The target is a bacterial MIP18 family-like domain-containing protein, possibly just one domain of it. Its site combines helices and loops, with hydrophobic side chains alongside charged ones.

Target sequence: MEKREILEILKRVYDPDYVDQSIVDMGLVSEEDITIKDQEIQIAYGLTAPMCPFSAAIGLMIQYAIEKKLGLPVTVRLKEEHRQAGVMEEVLKDPQKCQELISKLHEFGIMERCVRL

Starting minibinder, 94 residues: NPDDRPGTAEEAIEIIDEIAEVAAPVMTEDDRRAVRLLKEVAKDEPTEVARMARAVRRDLRKADSLADRRFEIFIFNYVAKRMAREWLRRKAAQ

Modelled complex:
């Protein structure tokens, strides 16, 4: 498992406001934000603005894309410089909440449009 | 499915106003612009807007925390803007 393989998956994840640029193209996540240790994947991501309304959704889309493509556990967190990081940590740590919110992203067509595996 | 029934502009706008009232503590100015834009779409396409608004209201009514309400407003904002863009495109093509 190489960081470049993970980065290629992340190139298929798009910010809801930027349909022509992946989160990698936008600089929200890069190879240095990926940590692989003992078959565990950790990814830190950024936002275009400190109070981006899509903050949780981007994290959920990353988790979904990696788990769907690789079948490995992944921990996703918002980079600490963003004001929302503490709140997002609570959301992203709860597996049942994550699955509920992922289901909503599917119901409203957001996951389908933003995660283009 | 009750969410698939036809809607009126009055019903759609009433539901949108309820969403905005319940979620007021977590709404930004961008979210409020999405509310205003969606109300204009509702006057022309009430059934589609009402269907979406009912789905958001259902989930917003279940939300117990500000974070959960914020997520529902993110969904609302995204879908409202998408519907408005598609609506404007259709009107420009006439």
């Amino acid at each position: 498992m190489e960081k470049r393989e993970i980065l290629e998956i992340l190139k298929r994840v798009y910010d809801p406001d930027y349909v022509d640029q992946s989160i990698v193209d936008m600089g929200l996540v890069s190879e240095e934000d990926i940590t692989i240790k003992d078959q565990e994947i950790q990814i830190a991501y950024g936002l275009t603005a400190p109070m981006c309304p899509f903050s949780a959704a981007i994290g959920l889309m990353i988790q979904y894309a990696i788990e769907k493509k690789l079948g490995l556990p992944v921990t996703v967190r918002l980079k600490e410089e963003h004001r929302q990081a503490g709140v997002m940590e609570e959301v992203l740590k709860d597996p049942q909440k994550c699955q509920e919110l992922i289901s909503k992203l599917h119901e409203f067509g957001i996951m389908e449009r933003c995660v283009r595996l | 499915n009750p969410d698939d029934r036809p809607g009126t502009a009055e019903e759609a706008i009433e539901i949108i106003d309820e969403i905005a009232e319940v979620a007021a503590p977590v709404m930004t100015e961008d979210d409020r612009r999405a509310v205003r834009l969606l109300k204009e779409v509702a006057k022309d396409e009430p059934t589609e807007v009402a269907r979406m608004a009912r789905a958001v209201r259902r989930d917003l009514r279940k939300a117990d925390s500000l974070a959960d309400r914020r997520f529902e407003i993110f969904i609302f904002n995204y879908v409202a803007k998408r519907m408005a863009r598609e609506w404007l495109r259709r009107k420009a093509a006439q």

The structures here are computed, and every effect on binding comes from a calculated interface score rather than an experiment. The binder meets the site through its third and fourth helices. Each round makes substitutions in the incumbent, the best binder so far.

Round 1. What happens with R70Y and Y78F, both in helix 4?

Prediction: The variant is expected to be a stronger binder and becomes the incumbent. R70 only grazed target P53, whereas tyrosine lies against both M51 and P53, a nonpolar surface that plausibly suits a ring. F78 keeps the contacts with target P16 and I110 and adds R113. Neither substitution can be credited separately.

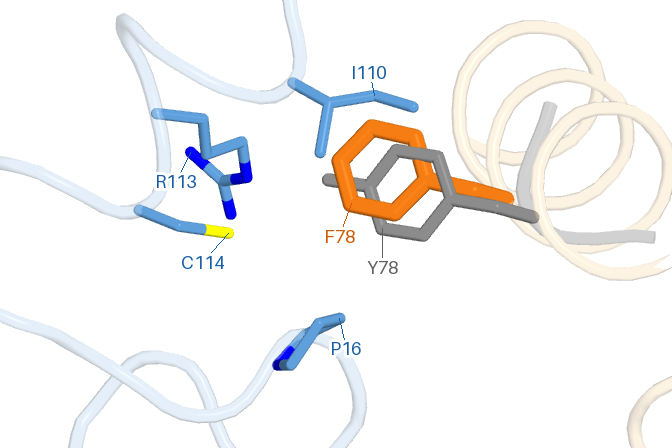
Y78F near target P16, I110 and R113, with the old side chain gray, the new one orange and target residues blue. These views use one predicted model apiece and draw its polar contacts as dashes; the text counts only contacts that most of the models share.

Round 2. How does the incumbent respond to D68Q and I75D in helix 4?

Prediction: The variant is far inferior by the score, and its placement on the target is uncertain. D68 formed a salt bridge with target K97, while I75 rested against target K104 and F108. Removing one charge pair and putting a carboxylate beside an aromatic ring could both be costly.

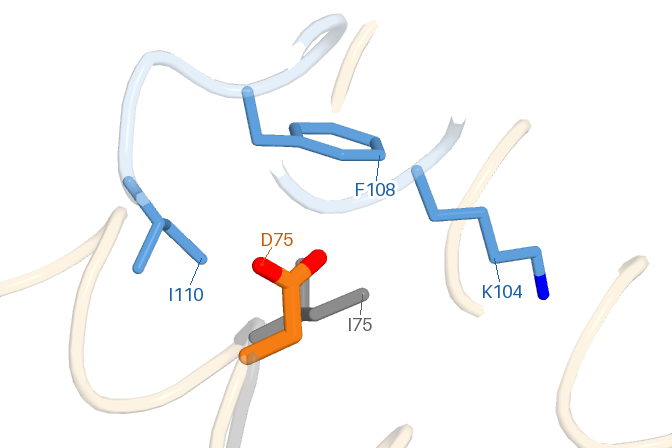
I75D, overlaid on the earlier design's pose, with target K104, F108 and I110.

Round 3. What does V56I do in helix 3?

Prediction: The modelled interaction is essentially unchanged, so V56 stays. Valine had no consistent partner here, and the longer isoleucine reaches target F108. An added contact need not bring a gain.

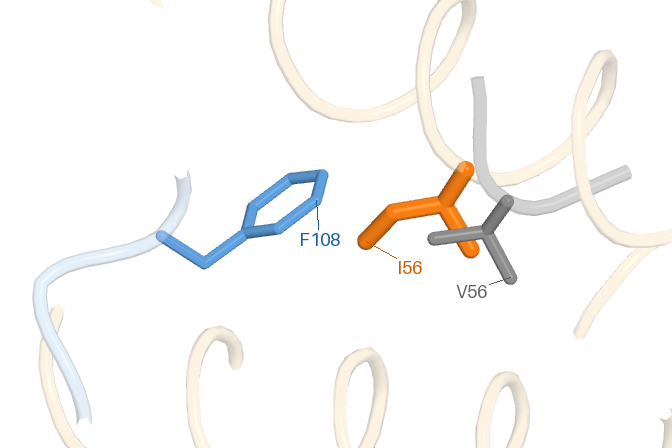
V56I beside target F108.

Round 4. What follows from F71S and E72K in helix 4?

Prediction: The pair is expected to hurt badly. F71 nestled among target A56, A57, L60, L101, K104 and L105, of which serine retains only L101. K72 gives up the salt bridge to target K104. The likely costs are a vacated hydrophobic pocket and a lost charge pair.

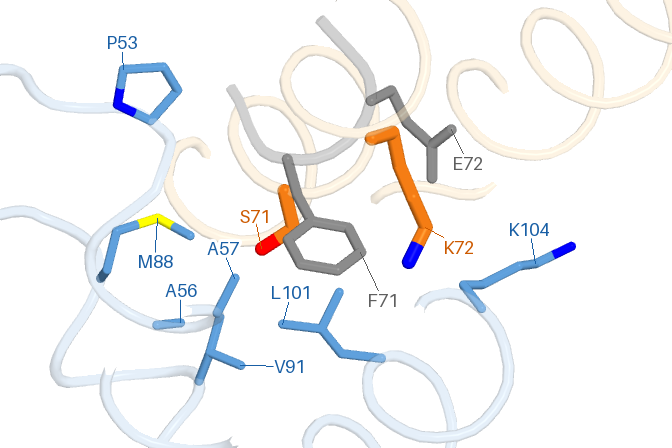
F71S and E72K with target A57, L101 and K104.

Round 5. Suppose F78S is made alone in helix 4. What changes?

Prediction: It is predicted to improve binding and is carried forward. The ring lay against target P16, I110 and R113, while serine merely brushes the first two. Elsewhere, binder V26 gains contact with target P53, and binder M52 and A55 with target F108. The smaller residue may let the binder settle differently, but the local contacts do not explain the gain.

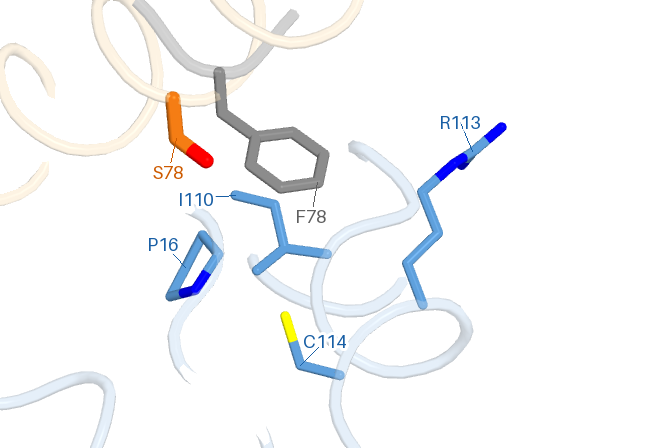
F78S near target P16, I110 and R113.

Round 6. What about E72M together with S78F?

Prediction: The score is about level, and the incumbent stands. Methionine trades the salt bridge with target K104 for nonpolar contact with K104 and F108. The restored ring meets target P16, I110, R113 and C114. Since serine was just preferred at 78, a benefit from M72 may be offsetting a cost there.

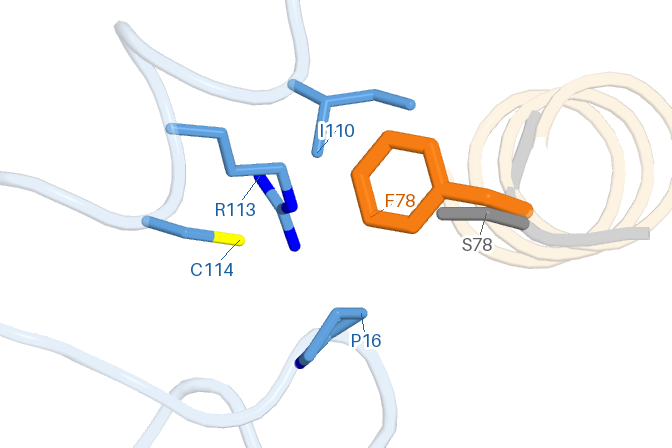
S78F near target P16, I110, R113 and C114.

Round 7. How do I75F and S78Y fare in helix 4?

Prediction: The variant is expected to be a much weaker binder, with no reliable docking position. I75 sat against target F108, and S78 lightly touched target P16 and I110. Tyrosine occupied 78 in the starting design, so suspicion falls on crowding at 75.

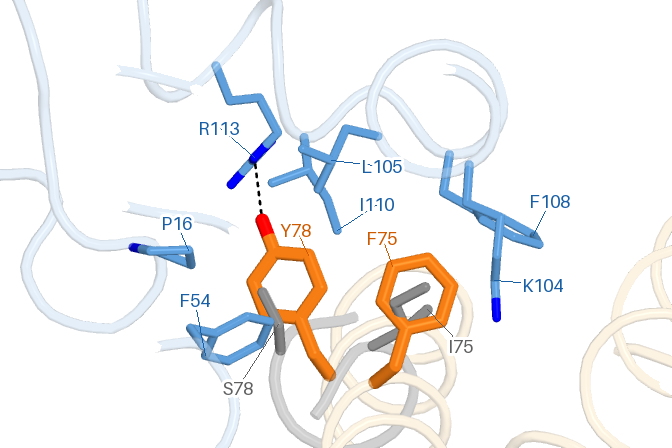
I75F and S78Y with target P16, F108 and I110.

Round 8. What is the effect of Y70K and V79N in helix 4?

Prediction: The modelled interaction gets weaker. Y70 covered target P53 and F54, whereas lysine just skims M88. V79 leaned on target F108, and asparagine makes only glancing contact with F108, I110 and R113. Both give up hydrophobic contact, so either could be responsible.

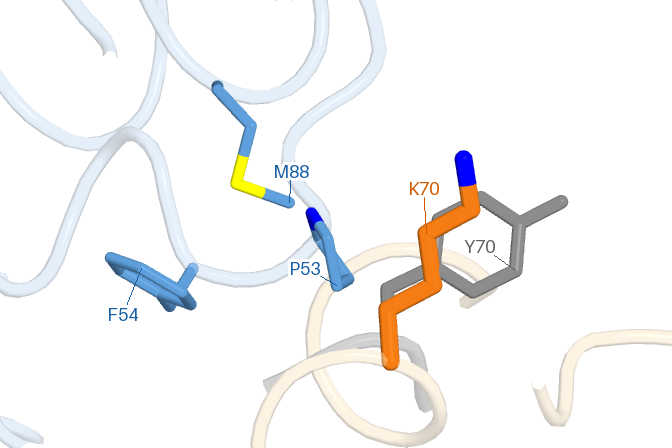
Y70K near target P53, F54 and M88.

Round 9. What if I75F is paired with V26A, in a binder loop?

Prediction: The pair is predicted to impair binding severely, and again the pose is uncertain. V26 had touched target P53, and I75 target F108. The same result with two different companions suggests that phenylalanine is too bulky at 75, though it is never tested alone.

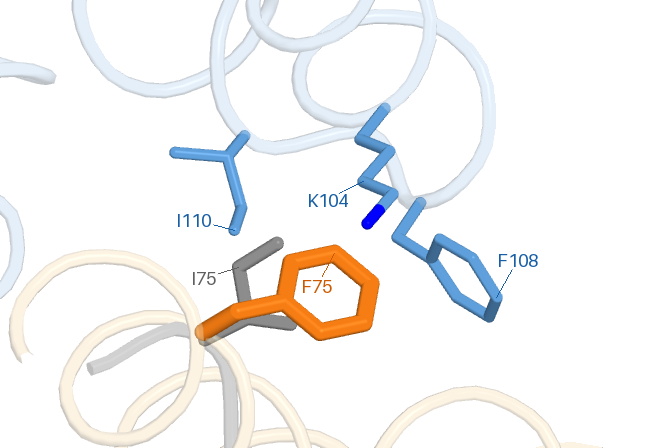
I75F with target K104, F108 and I110.

Round 10. Where do S78L and R82E, in helix 4, leave the design?

Prediction: It is far inferior by the score. Leucine makes fuller contact than serine with target P16 and I110, and E82 replaces a like-charge pairing with target R113 by a salt bridge. Both look attractive, and neither explains the drop. Elsewhere, binder V26 loses target P53, and binder R58 loses its salt bridge to target E107.

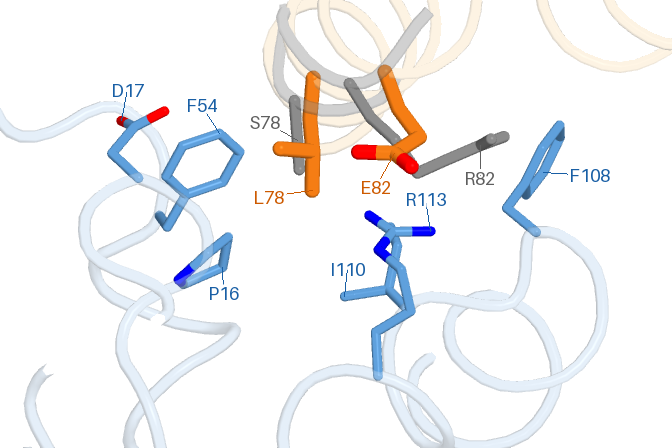
S78L and R82E near target P16, I110 and R113.

Round 11. What comes of F71S combined with E72A?

Prediction: The variant is expected to be a weaker binder. Serine again keeps only L101 from the target's hydrophobic pocket, and alanine cannot pair with target K104 as glutamate did. The loss occurs even without a positive charge at 72, which is consistent with the missing ring mattering.

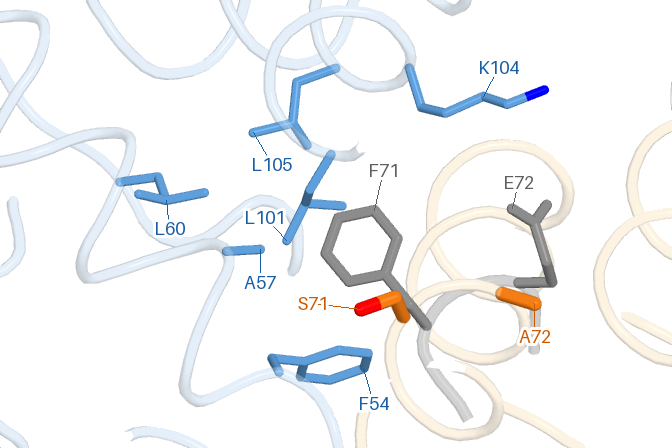
F71S and E72A with target A57, L60, L101, K104 and L105.

Round 12. How do E72M and V79N behave together?

Prediction: The combination is expected to help and becomes the incumbent. M72 exchanges the salt bridge for contact with both target K104 and F108. Where valine simply touched target F108, N79 hydrogen-bonds to its backbone and to target R113. A flexible nonpolar chain seems to suit the ring, and an amide the polar groups beside it. These bonds were absent in round 8, so a substitution's contacts depend on context.

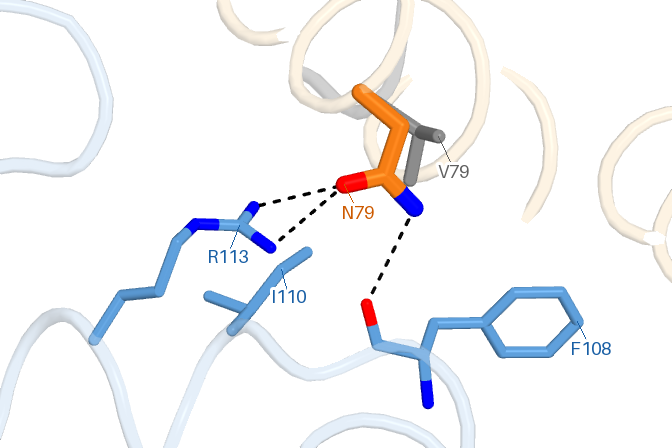
V79N with target F108, I110 and R113.

Round 13. What do I75A and K81F do in helix 4?

Prediction: The modelled interaction hardly changes, and neither is kept. Alanine holds on to target F108 but loses K104 and I110. F81 still touches target D17, without lysine's salt bridge. At least in this pairing, position 75 tolerates a smaller nonpolar residue.

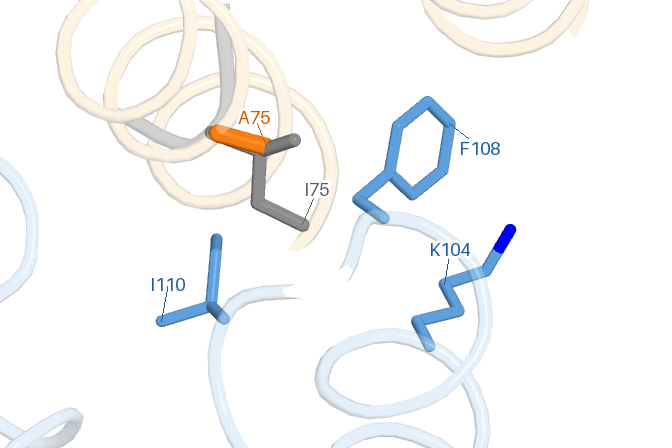
I75A with target K104, F108 and I110.

Round 14. What results from V56Y in helix 3 and N79H in helix 4?

Prediction: The modelled interaction gets much weaker. Tyrosine meets target F108, as valine does in the incumbent. Histidine only grazes that residue and forms neither of asparagine's hydrogen bonds. Their loss is a plausible cause, although the bulk of Y56 may contribute.

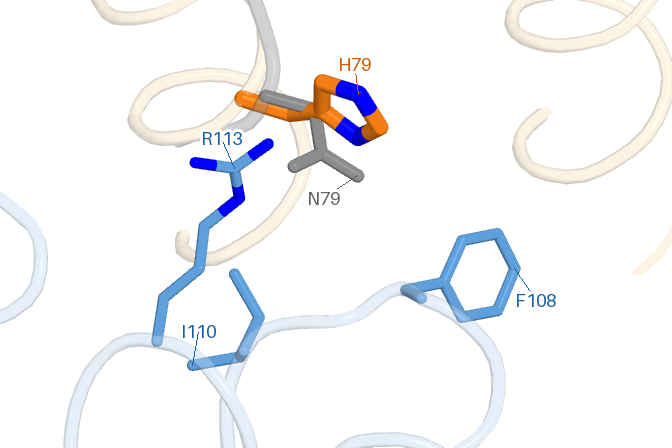
N79H with target F108, I110 and R113.

Round 15. How does A55Y in helix 3 work with M72D in helix 4?

Prediction: Together they are predicted to impair binding greatly. Y55 touches target F108, as alanine did. D72 forms a salt bridge with target K104 but loses methionine's reach to F108. Binder D59 loses its own bridge to target K104, and binder N79 its hydrogen bonds, so the new charge pair may come at the expense of existing interactions.

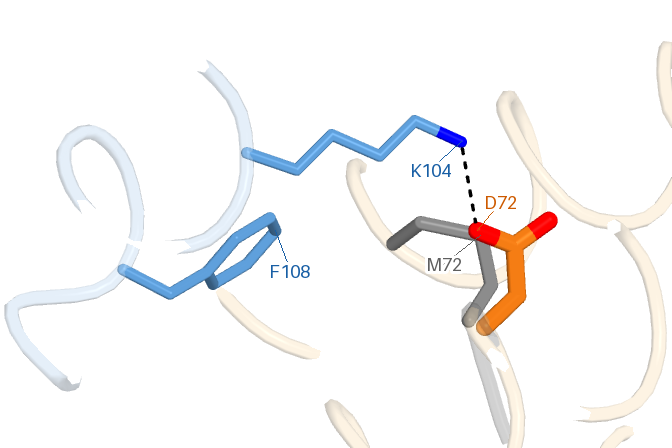
M72D with target K104 and F108.

Round 16. What happens with S65G, in a loop, and S78Y?

Prediction: The variant is comparable by the score and is not adopted. Neither residue at 65 makes lasting target contact. Y78 lies more fully against target P16 and I110 than serine, while binder N79 loses its hydrogen bond to target R113. Tyrosine is tolerated here, supporting the suspicion about F75 in round 7.

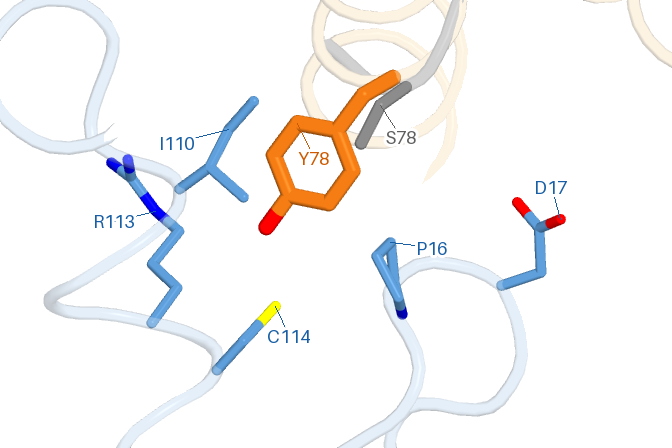
S78Y near target P16, I110 and R113.

Round 17. What do A55W in helix 3 and F71N in helix 4 bring?

Prediction: They are expected to hurt substantially. Tryptophan adds target E107 to alanine's contact with F108. Asparagine keeps target L101 and gains M88, but loses A57, L60 and L105. A small polar residue probably fills this pocket poorly, though W55 may share the blame.

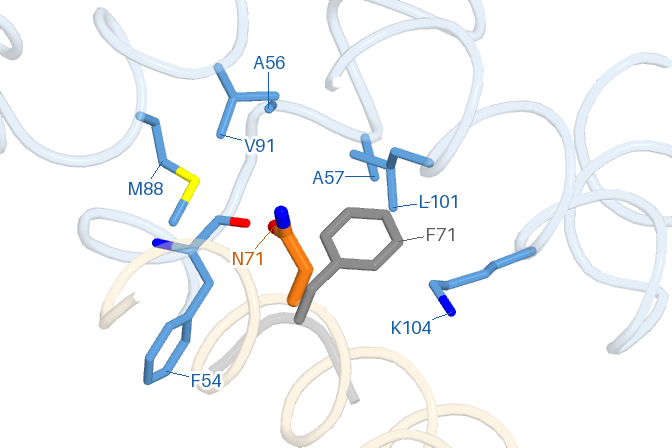
F71N with target A57, M88 and L101.

The best design overall is the incumbent from round 12, which carries R70Y, E72M, Y78S and V79N. It is expected to be a much stronger binder than the start, and its interface is predicted with confidence.

Final sequence: NPDDRPGTAEEAIEIIDEIAEVAAPVMTEDDRRAVRLLKEVAKDEPTEVARMARAVRRDLRKADSLADRYFMIFIFNSNAKRMAREWLRRKAAQ

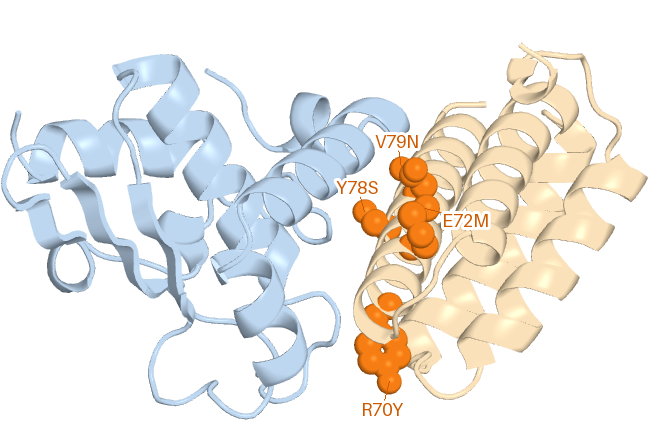
The final complex, with the target pale blue, the binder pale orange and side chains that differ from the start as orange spheres.

For this target, the predictions favor a hydrophobic face on helix 4. Binder F71 fills the pocket of target A57, L60, L101 and L105, and Y70 covers target P53. Binder F74, never varied, spans target P16, F54, A57 and I110. Around target F108, they favor aliphatic side chains at binder 55, 56, 72 and 75, with N79 supplying hydrogen bonds and a small serine sufficing at 78. At the rim, binder R58, D59, D68 and K81 pair with target E107, K104, K97 and D17 respectively, though none is tested alone.

The predictions argue against small polar residues at binder 71, aspartate or phenylalanine at 75 and histidine at 79, and they give no support to large rings at 55 or 56. All of these warnings rest on paired substitutions. They also caution against chasing salt bridges, since the variants that add one through binder D72 or E82 are both predicted to bind far more weakly.